Mutating a minibinder against a bacterial four helix bundle protein

The surface covered by this binder was mostly helical, formed by stretches near the two ends of a bacterial four helix bundle protein. It combined positively charged arginines with a patch of aromatic and other nonpolar side chains. The binder, 81 residues long, met it mainly with four strands and their loops.

Target sequence: MMGETLETLKAYQLACALRKEAFRISRCFPWDDRRGAEHLRETARQITQSMAEGYHRNGYAEKIQFFRYALTSTLELGDQIGAASDAGYVGEDDRDSRLEQVTEVARVTRGYIRFLERQRD

Starting binder sequence: MISKKRLKELKRESHEFMEANLGVRTLRLVSSGDNMLFFEVNGIDWDVFFDAEGIVLDAFSEDETESNERHGRELVALLNA

In silico complex, binder last:
């Protein structure tokens, strides 16, 4: 396994930071959209959970698939943040900052997936 | 965990290699961590991955031309020299 621990993986570090901000945003949802807030939190948890699962797999094919799941969840979170902004739950600066985080997580995760693919081949 | 000294060396040498060899118009270090450096060279992603001892495992461009693959191998050799 490359790296000493999951916590040394940059993609995971960035995903954890994004998850914290997603949890903060979820508390900005109004009472009548608590289900939307829970969905946002669930999506954010899926990013880091998928990375943790993939990190501990022994085979490259399995690792790649779980990191692809993490990438999908990252992009879904981006869509949900945009929707929250459209609904007026978060301000424009907050939306832009979080979408920049989403982009960085996606780019770094994509790079790690490519690295794993190259190690497999 | 990679030492701070080794990480600084990897950043510097990668940057110098890219400037010397990749026809740079724009170059920035977008992200770095305990296992990777992530550069953007002329708008295209370049990654350098390494282990906890700072041994470089791979270096590659998102644009996988023959030239970029050769340069990636040269960069790995340089960083591990």

In the starting design, binder residues F49, L57 and F60 gathered around target F115, while acidic binder side chains paired with target R107, R114 and R118. All structures and binding effects here came from computation, not measurement. Each variant was made from the best design so far, called the baseline, and compared with it.

The predicted interaction between the target and the D51N variant was essentially unaffected. Binder D51 sat in a loop with no consistent target contact, and the asparagine only grazed target E4. The charge seemed to matter little at this edge of the interface, and the starting design remained the baseline.

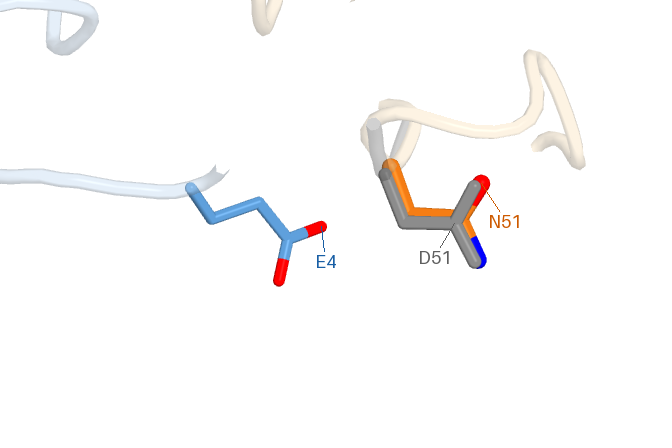
D51N near target E4, with the old side chain in gray, the new one in orange and the target in blue. The close-ups each come from a single predicted structure, whose polar contacts are dashed; a bond that most other predictions lack is treated as absent in the text.

L57G yielded a binder predicted to grip the target far less firmly than the baseline. The leucine, on the fourth strand, had rested against target F115, and with glycine the binder could not be placed reliably. Glycine removes the nonpolar side chain and makes a strand more flexible, and either effect could have contributed.

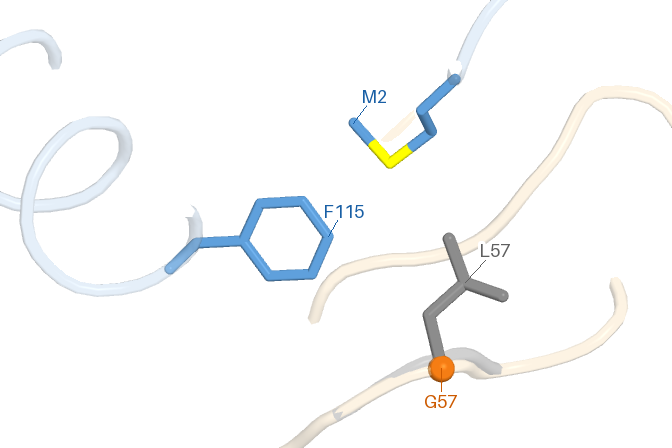
L57G laid onto the baseline pose, with target M2 and F115.

Carrying D58I, the modelled complex appeared much less stable than the baseline. Binder D58, also on the fourth strand, had lain against target F115 and R118 and formed a salt bridge with the arginine. No dependable binding arrangement emerged with isoleucine, which suits strands well but offers nothing to a positive charge.

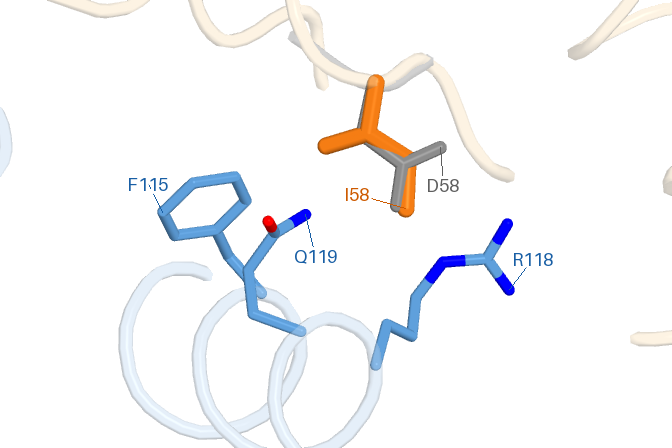
D58I overlaid on the baseline pose, with target F115, R118 and Q119.

Predicted affinity following D58Y turned out far lower. A tyrosine ring can in principle stack against phenylalanine or arginine, yet this variant's position on the target was uncertain. An aromatic ring was apparently no substitute for the small acid paired with target R118.

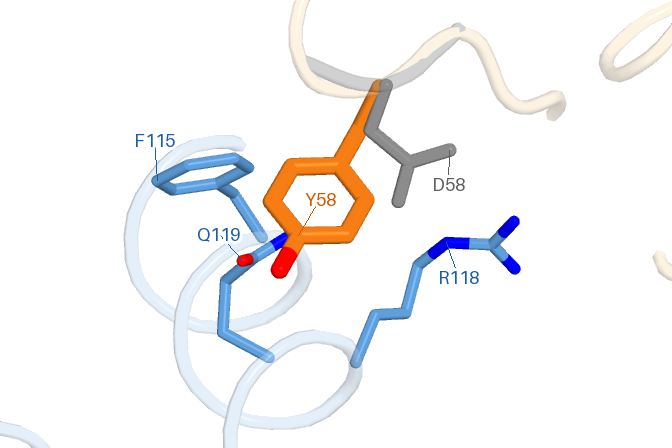
D58Y placed on the baseline pose, beside target F115, R118 and Q119.

As a result of F49V, much of the computed affinity was lost. From the third strand, binder F49 had covered target G111, Y112 and F115. A glycine leaves room on a helix surface for a large side chain to approach, and valine was probably too short to fill it. The variant had no well-defined placement.

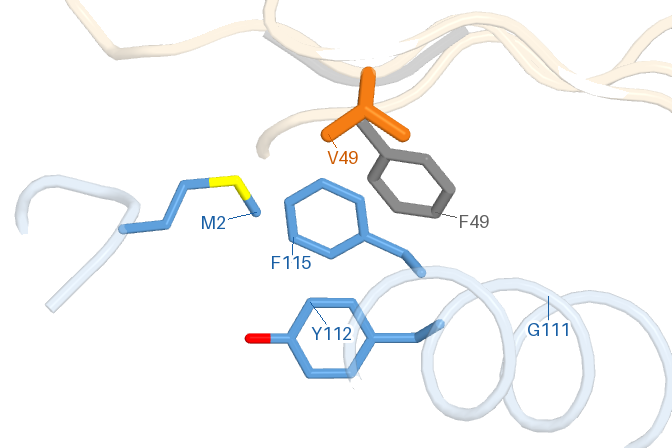
F49V laid onto the baseline pose, with target M2, G111, Y112 and F115.

The modelled interaction between the target and the D47T variant suffered badly. Binder D47, on the third strand, had only brushed target G111, and threonine made no lasting contact. So small a change in contacts did not explain so large a drop.

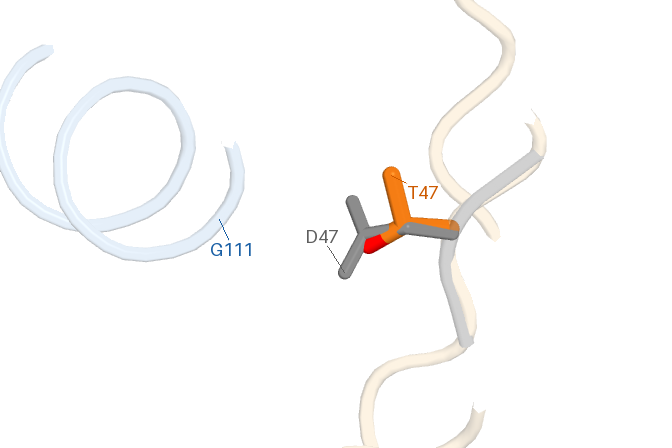
D47T beside target G111.

D58Q gave a binder expected to hold the target far less firmly than the baseline, with no trustworthy binding geometry. Glutamine is polar and can form hydrogen bonds, but it is neutral and longer than aspartate. Polarity alone did not seem to replace the salt bridge to target R118.

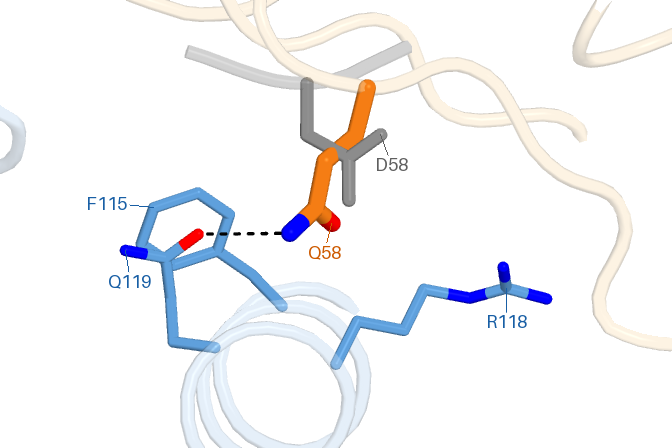
D58Q with target F115, R118 and Q119.

With N35L, the predicted complex appeared far less stable than the baseline. Binder N35, in a loop, had nestled against target L9 and hydrogen bonded to the backbone of target K10. Leucine kept neither contact, and neighboring binder D34 came away from target T8. A leucine side chain cannot form hydrogen bonds, so the loop may have lost the anchor that positioned it.

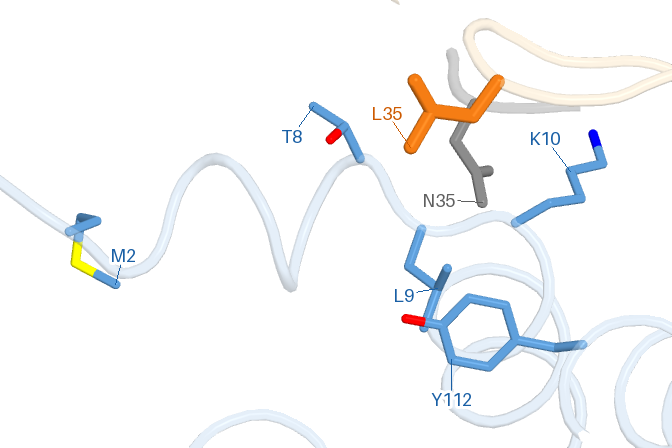
N35L with target M2, T8, L9, K10 and Y112.

Computed affinity after D58N came out far lower, and the binder's placement was unresolved. Asparagine has nearly the size and shape of aspartate but lacks its charge. Together with the isoleucine, tyrosine and glutamine results, this pointed to the negative charge facing target R118 as the important feature of binder position 58.

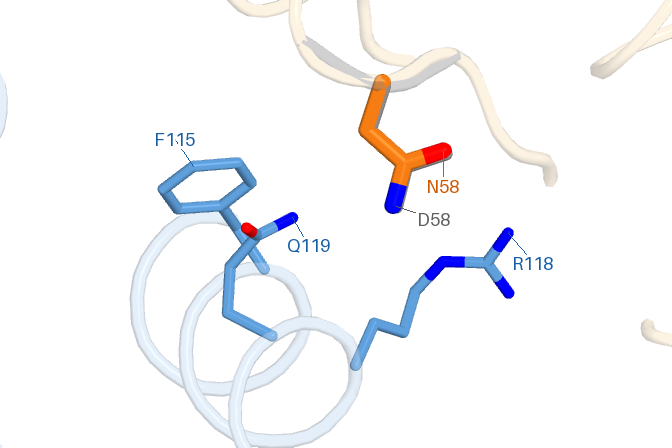
D58N overlaid on the baseline pose, with target F115, R118 and Q119.

F60W cost a great deal of predicted affinity. On the fourth strand, tryptophan lay against target R114, F115 and R118, just as phenylalanine had. Elsewhere, binder D58 stopped packing against target R118. Around target R107, binder D45 gained packing, D47 gained a salt bridge and the like-charged R28 moved away. Several of these changes looked helpful, so the contacts did not readily explain the loss, although the larger ring may have crowded its neighbors.

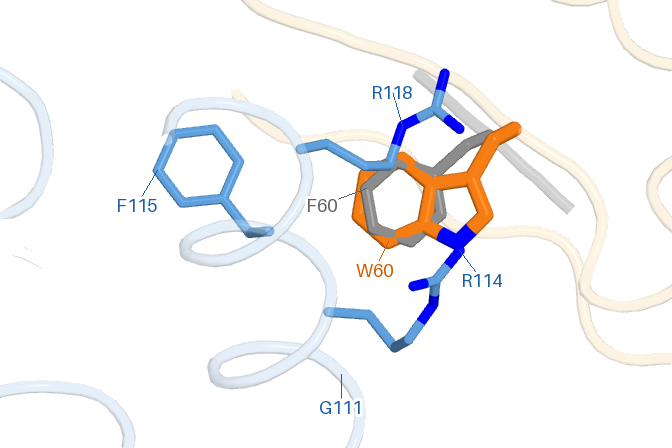
F60W among target G111, R114, F115 and R118.

The predicted interaction between the target and the L57K variant suffered, though less than with glycine. Lysine still leaned on target F115, as leucine had. Its long hydrocarbon stem plausibly did part of leucine's job, while its flexibility and positive tip may have been a poorer match for an aromatic patch bordered by arginines.

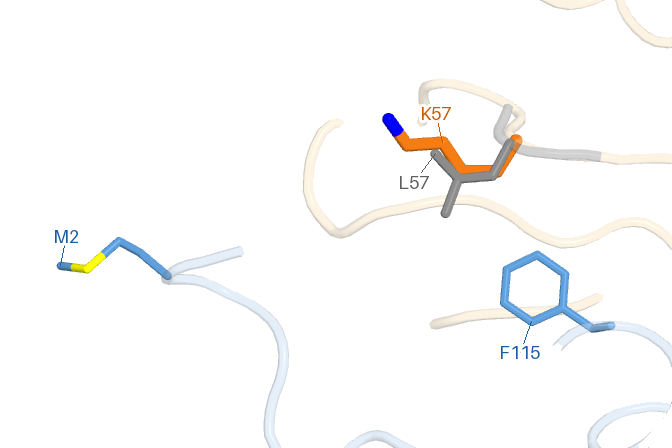
L57K with target M2 and F115.

L57A produced a binder predicted to grip far less firmly than the baseline. Alanine lost the contact with target F115 and only skimmed R118, and the whole binder shifted. Binder F39, D45 and D47 picked up contacts with target R107 as binder R28 left it, but the hydrogen bonds from binder S31 and S32 to target E104 and K10 disappeared. The results at position 57 suggested that its side chain had to be long enough to reach target F115.

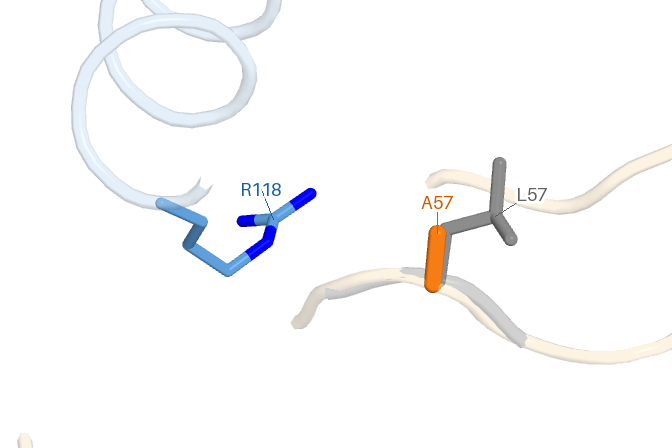
L57A near target R118, with the old binder laid onto the new pose.

Carrying A59Q, the computed complex looked much less stable than the baseline. Binder A59, on the fourth strand, had made only glancing contact with target R118, and the glutamine variant could not be positioned with confidence. There may have been no room for a longer side chain, but the contacts did not establish a cause.

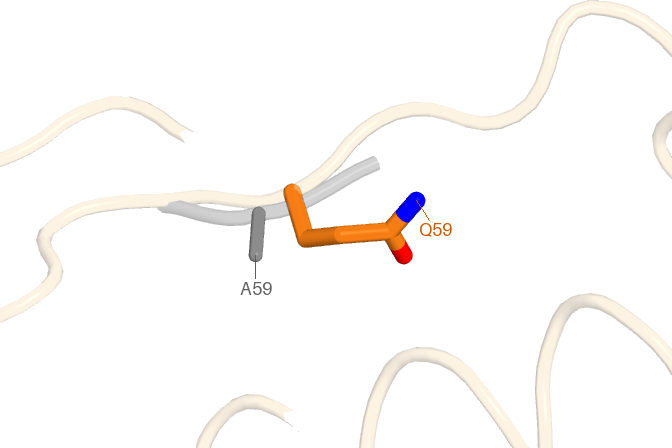
A59Q, with no target residue close enough to be drawn.

Predicted affinity following E64R turned out far lower. Binder E64 had reached from a loop to form a salt bridge with target R114, whereas arginine put a positive charge near target R118. Binder S31 also lost its hydrogen bond to target E104, while binder V30 gained contact with target R107. Trading attraction for repulsion was the likeliest cause of the drop.

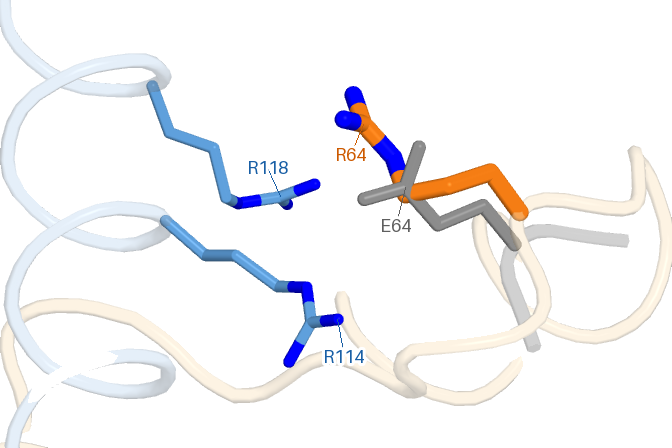
E64R with target R114 and R118.

As a result of F49L, modelled affinity fell steeply, and no reliable arrangement of the complex emerged. Leucine is nonpolar and larger than valine, yet it too failed to stand in for phenylalanine. The patch formed by target G111, Y112 and F115 seemed to call for a broad, flat ring.

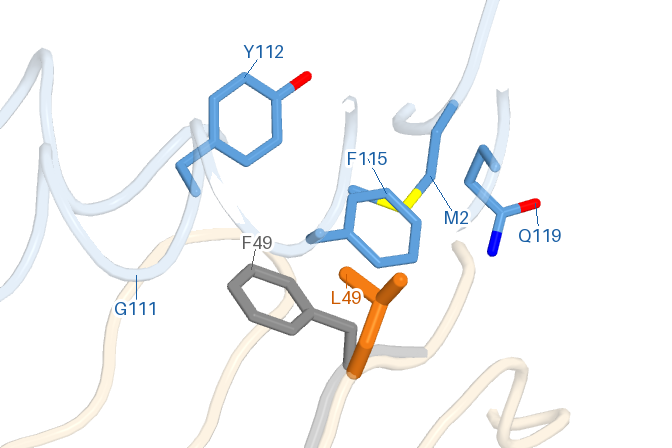
F49L laid onto the baseline pose, with target M2, G111, Y112, F115 and Q119.

The predicted interaction between the target and the D47Y variant benefited. Where aspartate had hardly reached target G111, tyrosine settled against it and hydrogen bonded to the backbone of target R107. Threonine had also removed the charge, so the gain more likely came from reach: a ring to cover the exposed glycine, tipped with a hydroxyl able to meet the backbone. D47Y was carried forward as the new baseline.

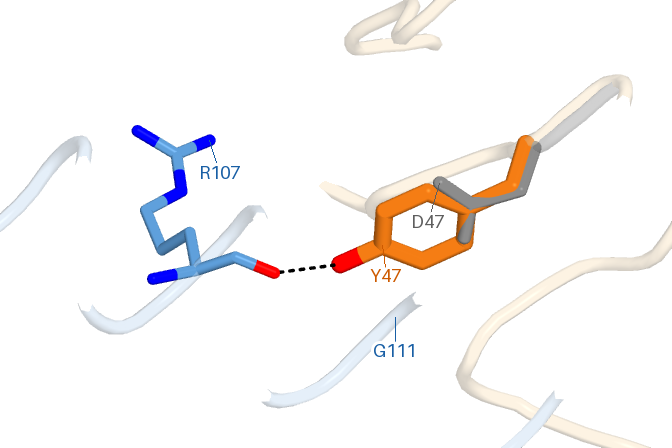
D47Y with target R107 and G111.

Adding F50W yielded a binder expected to grip less firmly than the D47Y baseline. Binder F50, on the third strand, had lightly touched target M2 and G3. Tryptophan held no consistent contact, although binder D34 gained a hydrogen bond to target Q13. These small changes left the decline largely unexplained, and the mutation was not kept.

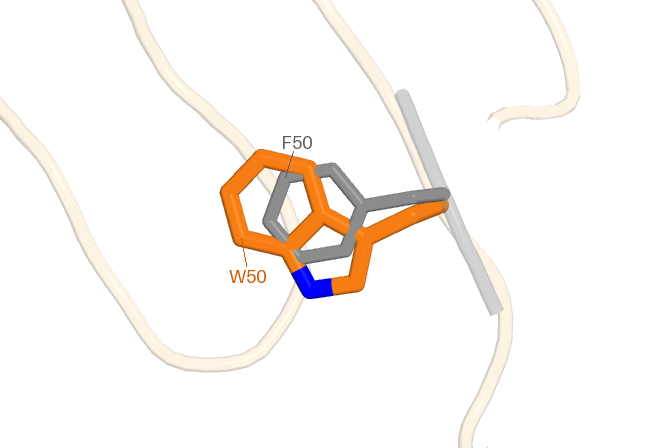
F50W, with no target residue near enough to be shown.

Carrying F38L, the modelled complex appeared more stable than the D47Y baseline. In that baseline, binder F38 on the second strand lay against target R107 and V108, and leucine kept only the R107 contact. However, binder V30 now packed against target R107, binder S31 packed against target E104, and binder D34 hydrogen bonded to target Q13. The smaller side chain may have let its neighbors settle closer. The Q13 bond had also appeared with F50W, so it did not ensure a gain by itself. F38L was kept.

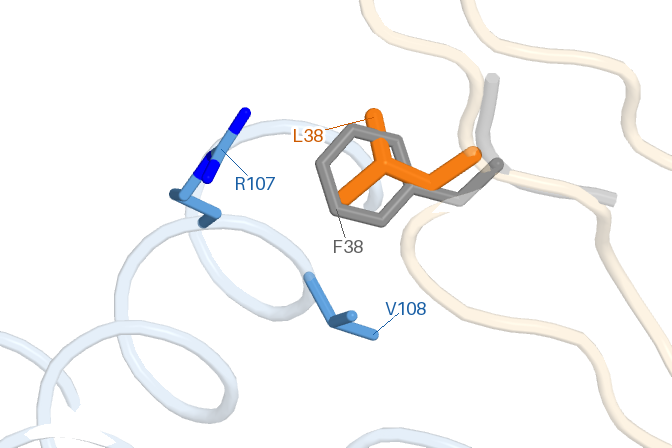
F38L with target R107 and V108.

The best design overall combined D47Y and F38L. It was predicted to bind far better than the starting design, with a confidently modelled interface.

Final binder sequence: MISKKRLKELKRESHEFMEANLGVRTLRLVSSGDNMLLFEVNGIDWYVFFDAEGIVLDAFSEDETESNERHGRELVALLNA

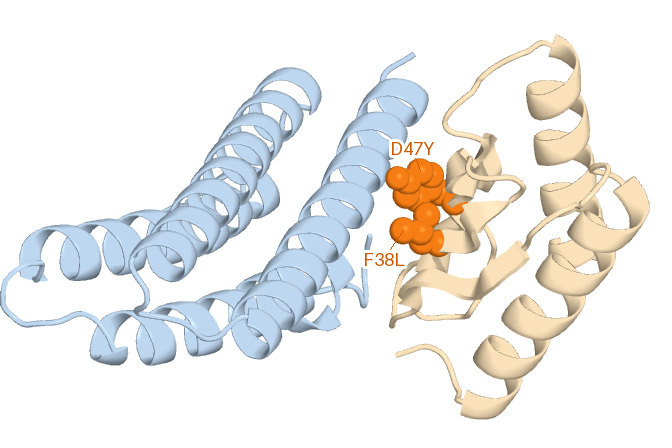
The whole final complex, with the target in pale blue, the binder in pale orange and the side chains changed by F38L and D47Y as orange spheres.

Against this target, the predictions favored aromatic rings over target G111: phenylalanine at binder position 49, which also met target Y112 and F115, and tyrosine at 47, which added a hydrogen bond to the target backbone. Around target F115, they favored leucine at binder position 57 and phenylalanine at 60. Fit seemed to count for more than bulk, since leucine did better than phenylalanine at binder position 38 and alanine did better than glutamine at 59.

Around that nonpolar center, the predictions favored acids facing the target's arginines, especially binder D58 against target R118 and binder E64 against target R114. Binder E40, D45 and E69 also formed salt bridges but were never mutated. Asparagine was preferred at binder position 35, where it bonded to the backbone of target K10. The changes to avoid, by these predictions, were neutralizing binder D58, reversing the charge of E64, shortening or charging L57, removing the ring of F49, making N35 nonpolar, and placing threonine at 47 or tryptophan at 50 or 60.